Scientist: The target is an Smr domain-containing protein from the Terrabacteria group: MHNLNLMGSNHLPSIDLHGMDRDTARILSKEFLEDQYSLGKRAVVIIHGKGKRVLKQEIHEMLKREKIVQDFFIDFFNDGATIVELIEKTKN

The starting nanobody is: QVQLVESGGGLVQVGGSLRLSCVVSGSISGPSPIGWYRQAPGKRREMVADIYRTGVKAYAGSVKGRFTISRDNAKKTSYLQMNNVKPEDTGVYYCRLRDSTIYWGQGTQVTVSS

Structure prediction before any mutation:
């Protein structure tokens, strides 16, 4: 159980994708992650809803492939949301 | 040439409300993502709210439930309704448009007084 999960996610930036189709949710999730990463954020929330396992699964499969994603897990306090940890932005 | 003109900033009492507007002028390729970002003194610029092309919205955790972003595509205008404002909402609020490139407005000052 991650410390972020025990603390809740209310303070994190979030995108609400419930009710979206799989392709739209995947594309917008990726755009949101990249945008927040560029702003130096280390954690964000993706809201996919409670009843749409297909949407959650699509988003989780995308998260496994994203190089800027360090880890992700279902929000302990809201199983319709996934908390995503981003790697630290590199300074070159 | 695309230009963003913000309005509606100013002084507001704690617990009060304020509405910001961002008018987009020039040629854009449809309803591009548009959002509001803010920077307080000594802090990094952060997302407040954003609207994606499909109407999907993103919010900062600190404003969720208090602020609402909306848009009127016919008027090429985005609105940020700020309700129940807190001292930590003080800062310069910038409109951002993501078209072929990223456009920023000049910013509008919002100051929350107790």
């Amino acid at each position: 159980m991650h410390n972020l999960n025990l603390m809740g996610s209310n303070h994190l930036p979030s995108i609400d994708l419930h009710g979206m189709d799989r392709d739209t949710a995947r594309i917008l999730s990726k755009e949101f992650l990249e945008d927040q990463y560029s702003l130096g954020k280390r954690a964000v929330v993706i809201i996919h809803g409670k009843g749409k396992r297909v949407l959650k699964q699509e988003i989780h499969e995308m998260l496994k492939r994203e190089k800027i994603v360090q880890d992700f897990f279902i929000d302990f306090f809201n199983d319709g949301a996934t908390i995503v940890e981003l790697i630290e932005k590199t300074k070159n | 040439q695309v230009q963003l003109v913000e309005s509606g900033g100013g002084l507001v009492q704690v617990g009060g409300s304020l509405r910001l507007s961002c008018v987009v002028s020039g040629s854009i390729s449809g309803p591009s993502p548009i959002g509001w970002y803010r920077q307080a003194p000594g802090k990094r610029r952060e997302m407040v709210a954003d609207i994606y092309r499909t109407g999907v919205k993103a919010y900062a955790g600190s404003v969720k439930g208090r602020f609402t972003i909306s848009r009127d595509n016919a008027k090429k205008t985005s609105y940020l309704q700020m309700n129940n404002v807190k001292p930590e909402d003080t800062g310069v609020y910038y409109c951002r448009l993501r078209d072929s490139t990223i456009y920023w407005g000049q910013g509008t000052q919002v100051t929350v007084s107790s």

How does it sit?

Colleague: Structures and outcomes here all come from computer prediction, not experiment. Numbering each chain sequentially, the binder's K57, Y59 and G61 form backbone hydrogen bonds with the target's D16, S14 and L12. Its CDR2 residues Y52, V56 and A58 cover a hydrophobic patch formed by the target's I15, L17, M20, L28 and F32. Framework residues Y37 and M47 rest on the target's L39 and F32. The target's D35 pairs with the binder's R96 but also lies near its like-charged D50.

Scientist: The first trial is Y52F, at a tyrosine touching the target's I15, L28 and F32. What happens?

Colleague: Predicted affinity falls. Phenylalanine keeps those contacts and adds the target's E31, while the binder's E46 gains a salt bridge to the target's K41. That doesn't explain the loss, though the missing hydroxyl may matter.

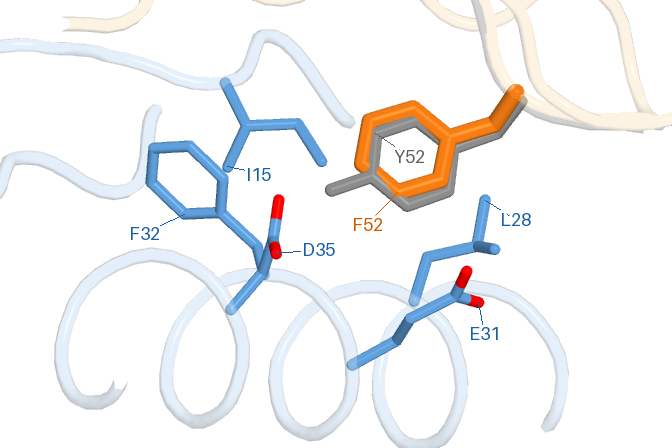
Y52F near I15, L28, E31, F32 and D35, with the old side chain gray, the new one orange and target residues blue. In every panel, a dashed line is a polar contact in that particular model; some don't hold up in repeat predictions, and the text doesn't count them.

Scientist: What about R96K, in CDR3, where arginine forms a salt bridge with the target's D35?

Colleague: It is a predicted loss. Lysine keeps the bridge, so arginine's broader hydrogen-bonding group may suit this spot better.

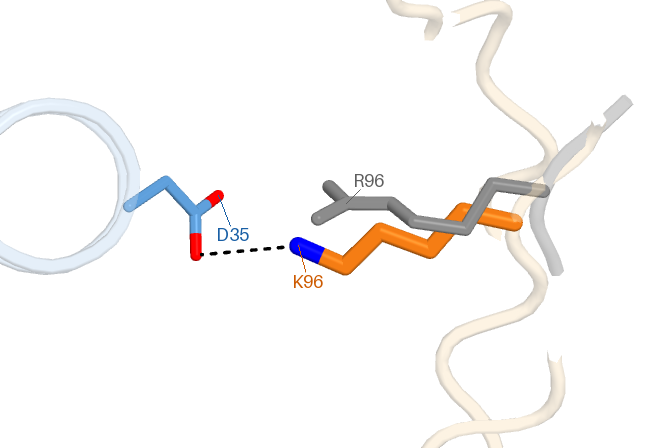
R96K beside the target's D35.

Scientist: P31N replaces a CDR1 proline that has no consistent target contact.

Colleague: Predicted affinity rises, and this becomes the parent sequence. Asparagine only grazes the target's L28, and the binder's Y52 loses contact with I15 and F32. The contacts don't account for the gain; perhaps removing proline relaxes the loop.

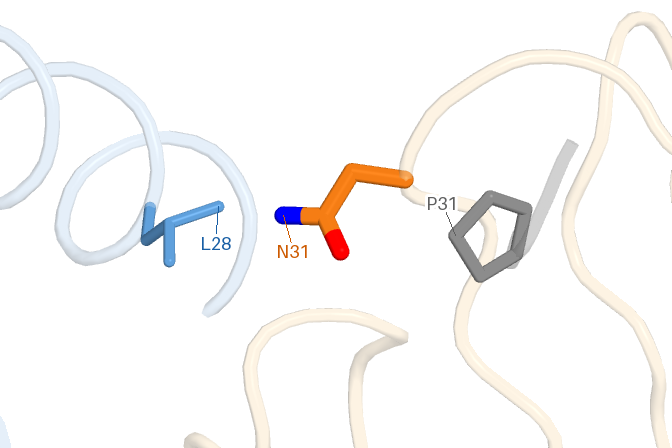
P31N near the target's L28, with the old binder laid onto the new pose.

Scientist: And T54G, at a CDR2 threonine that also lacks a lasting contact?

Colleague: A predicted gain, so the parent sequence now carries P31N/T54G. Glycine makes no steady contact either, but the binder's Y52 regains the target's I15 and F32 and adds E31. The binder loses a Y37 hydrogen bond to the target's D35 and an M47 contact with Q36. Glycine may let the loop turn in a way that seats Y52 better.

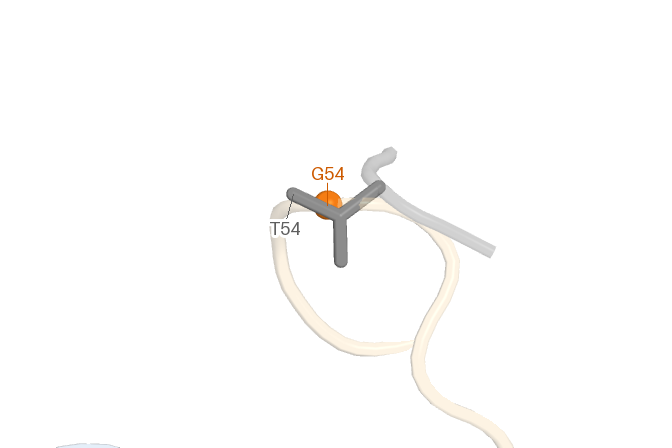
T54G, with no target residue close enough to draw.

Scientist: Y52 now lies against the target's I15, L28, E31 and F32 and hydrogen-bonds to D35. How does Y52R fare?

Colleague: Predicted affinity falls sharply, and no reliable binding pose emerges. Arginine might complement the nearby acids, but it probably cannot replace an aromatic ring on the hydrophobic patch.

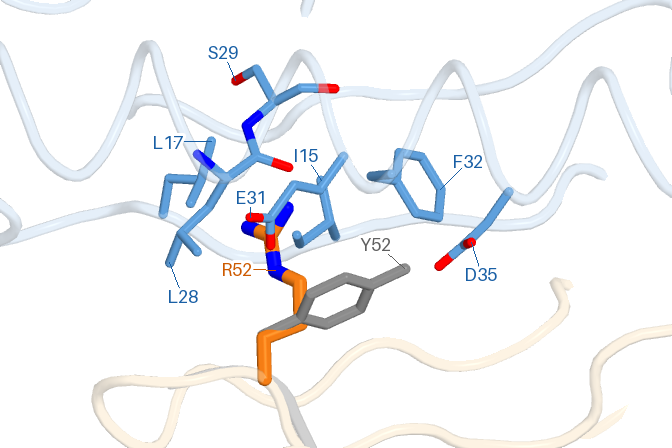
Y52R laid onto the earlier design's pose, near the target's I15, L28, E31, F32 and D35.

Scientist: Next door in CDR2, R53 makes a salt bridge with the target's E31. What does R53D do?

Colleague: It brings a predicted loss. Aspartate just brushes the target's L28, and the binder's Y52 loses its E31 contact. Giving up the bridge and placing an acid near E31 are plausible causes.

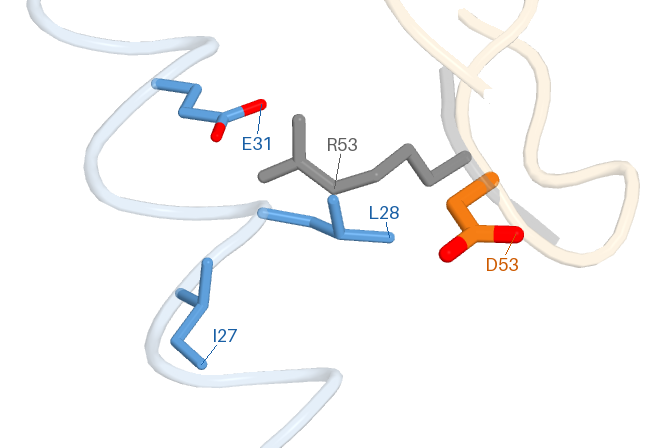
R53D near the target's I27, L28 and E31.

Scientist: R53K/R96K swaps the arginines paired with the target's E31 and D35, respectively.

Colleague: Predicted affinity falls. Both bridges disappear: K53 only skims the target's L28, and K96 holds no steady contact. Lysine's shorter reach may matter. R96K was unfavorable alone, so K53's share is unclear.

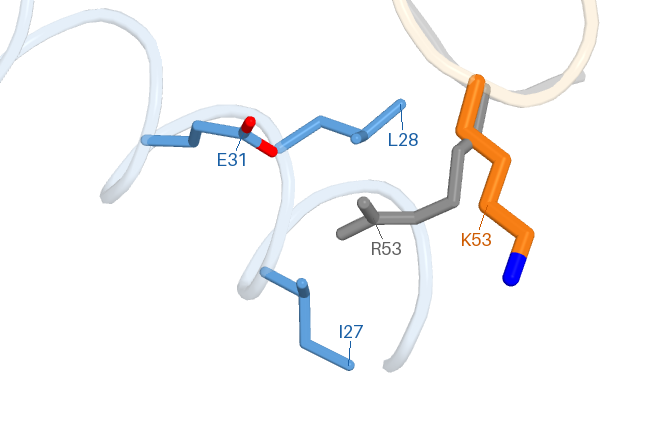
R53K near the target's I27, L28 and E31.

Scientist: Consider D50Y/K57M in CDR2. D50 sits near the target's acidic D35, and K57 bonds through its backbone to the target's D16.

Colleague: The predicted loss is large, with no convincing pose. Tyrosine removes a like-charge pairing but may be too bulky there. Since both substitutions arrive together, neither can be singled out.

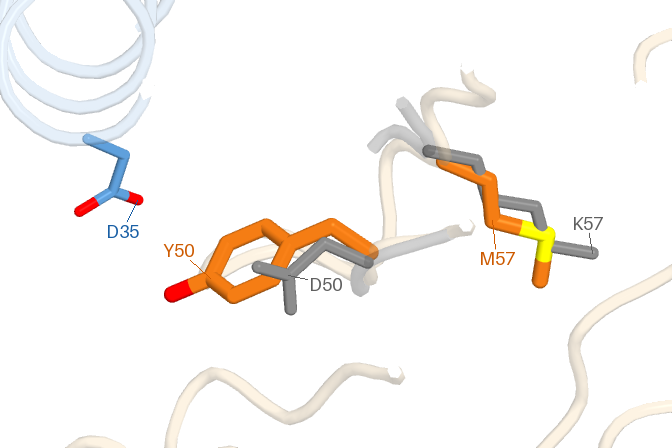
D50Y/K57M laid onto the earlier design's pose, with the target's D35.

Scientist: What of K57G/Y59W, whose original residues make backbone hydrogen bonds to the target's D16 and S14?

Colleague: Predicted affinity falls. Both bonds survive, and the binder's M47 adds a contact with the target's P13, so the cause isn't evident. Glycine might loosen the strand, or tryptophan might fit poorly.

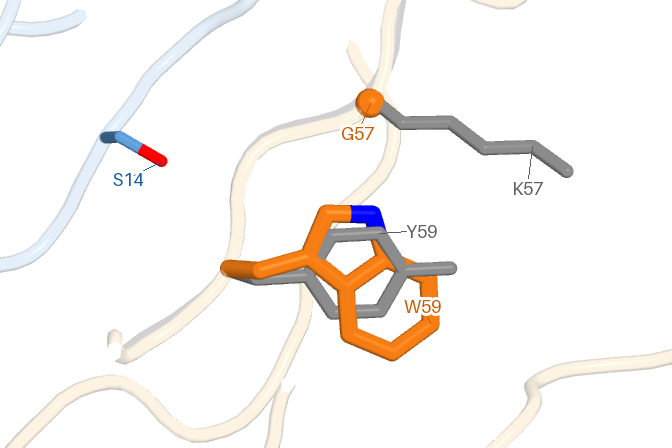
K57G/Y59W with the target's S14.

Scientist: In the parent sequence, CDR3's R98 also forms a salt bridge with the target's D35. How about R98E?

Colleague: That gives a large predicted loss. Glutamate puts negative charge close to D35, presumably turning attraction into repulsion.

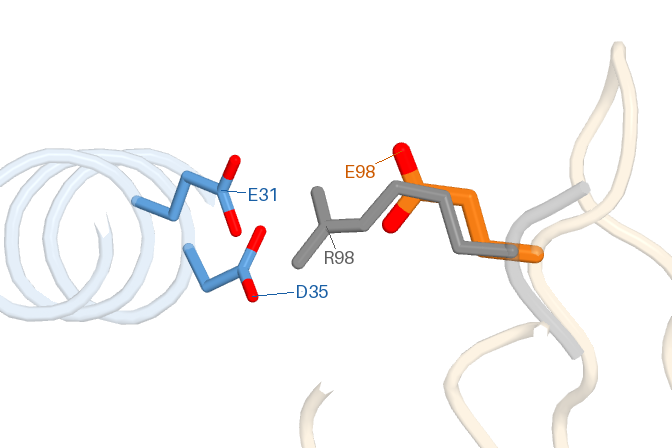
R98E near the target's E31 and D35.

Scientist: Y52E/R53K changes both the tyrosine on the hydrophobic patch and the arginine bridging to the target's E31.

Colleague: Predicted affinity falls steeply, and the pose becomes uncertain. Glutamate seems ill suited to a hydrophobic surface bordered by acids, although R53K may contribute.

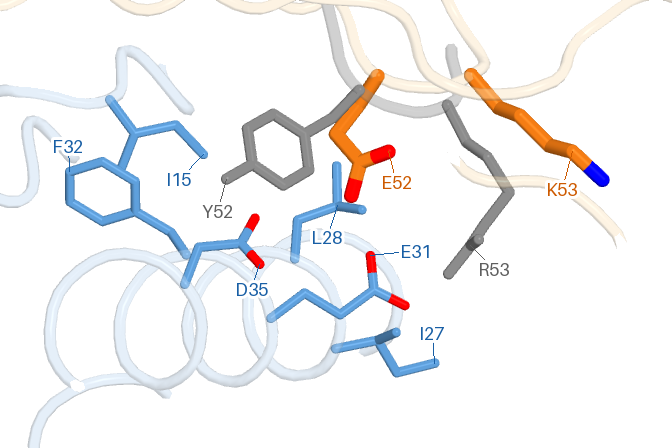
Y52E/R53K laid onto the earlier design's pose, near the target's I15, L28, E31, F32 and D35.

Scientist: Y52H/Y59R alters that same tyrosine, along with the one whose backbone bonds to the target's S14.

Colleague: The result is a large predicted loss. H52 retains only the target's L28, while R59 keeps the backbone bond and adds another hydrogen bond to S14. The smaller, more polar ring probably covers the patch poorly, but this trial doesn't isolate it.

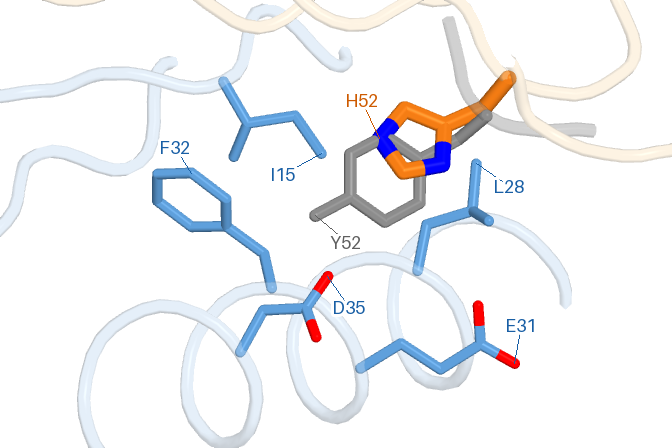
Y52H near the target's I15, L28, E31, F32 and D35.

Scientist: With Y52M/R98Y, both the ring on the patch and R98's bridge to the target's D35 are replaced.

Colleague: Predicted affinity falls a long way, leaving no trustworthy pose. Methionine lacks the flat ring and hydroxyl, and tyrosine lacks the positive charge. Either could be responsible.

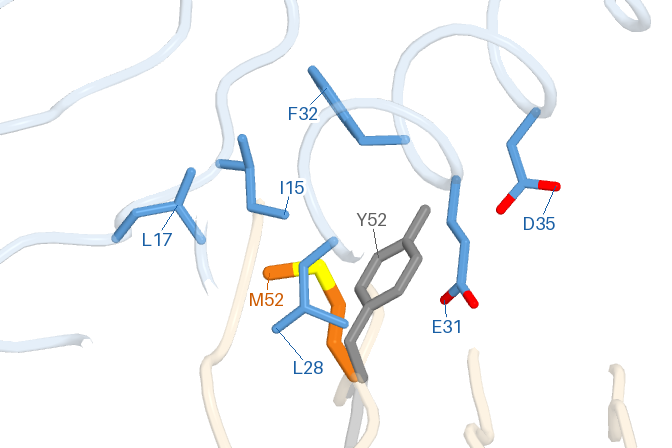
Y52M laid onto the earlier design's pose, near the target's I15, L28, E31, F32 and D35.

Scientist: What about R98K/S100G in CDR3? R98 pairs with the target's D35, while S100 has no regular contact.

Colleague: Predicted affinity rises, and both substitutions join the parent sequence. K98 bridges to the target's E31 and D35, while G100 has no steady contact. The binder's R53 gives up its E31 bridge, and M47 picks up the target's P13. Lysine may fit well between the acids, or glycine may ease the loop; the credit can't be divided.

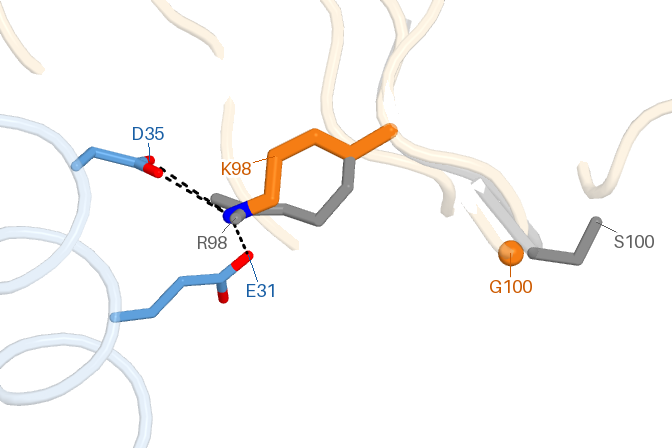
R98K/S100G near the target's E31 and D35.

Scientist: Y52 still covers the patch and hydrogen-bonds to the target's D35. What does Y52R do in this parent sequence?

Colleague: Again there is a large predicted loss and no dependable pose. The altered CDR3 apparently cannot compensate for the missing ring.

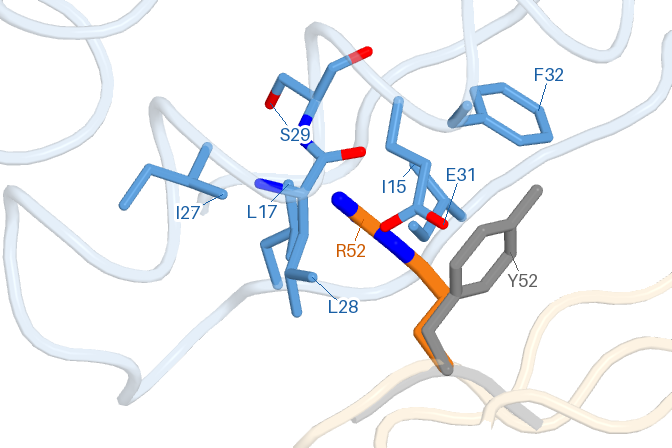
Y52R laid onto the earlier design's pose, near the target's I15, L28, E31 and F32.

Scientist: And A58L, where the CDR2 alanine nestles against the target's I15 and F32?

Colleague: Predicted affinity falls heavily, with no credible pose. Leucine probably overfills a tight space and disrupts the neighboring backbone pairing.

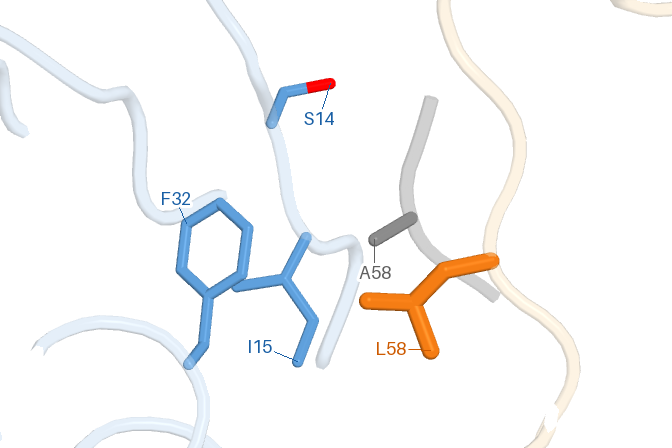
A58L laid onto the earlier design's pose, near the target's S14, I15 and F32.

Scientist: Which design comes out best overall?

Colleague: P31N/T54G/R98K/S100G, with a confidently modelled interface and a large predicted gain over the start: QVQLVESGGGLVQVGGSLRLSCVVSGSISGNSPIGWYRQAPGKRREMVADIYRGGVKAYAGSVKGRFTISRDNAKKTSYLQMNNVKPEDTGVYYCRLKDGTIYWGQGTQVTVSS

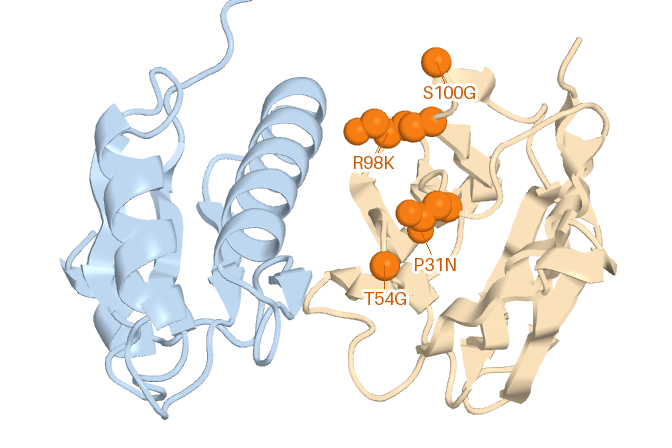
The final complex, with the target pale blue, the binder pale orange and side chains that differ from the start as orange spheres.

Scientist: So what does this target want from a binder?

Colleague: The predictions favor tyrosine at binder position 52, covering the target's I15, L28 and F32 and hydrogen-bonding to D35. Beside it, they favor a small A58, with V56, M47 and Y37 supplying further hydrophobic contact. Binder positions 57, 59 and 61 pair with the target's backbone, though keeping those bonds doesn't guarantee that a substitution is tolerated.

Facing the target's E31 and D35, they favor positive charge: arginine at 53 and 96, and lysine at 98 when accompanied by G100. N31 and G54 are favored too, possibly through loop shape. The things to avoid are replacing Y52, adding bulk at 58 and putting acids at 53 or 98.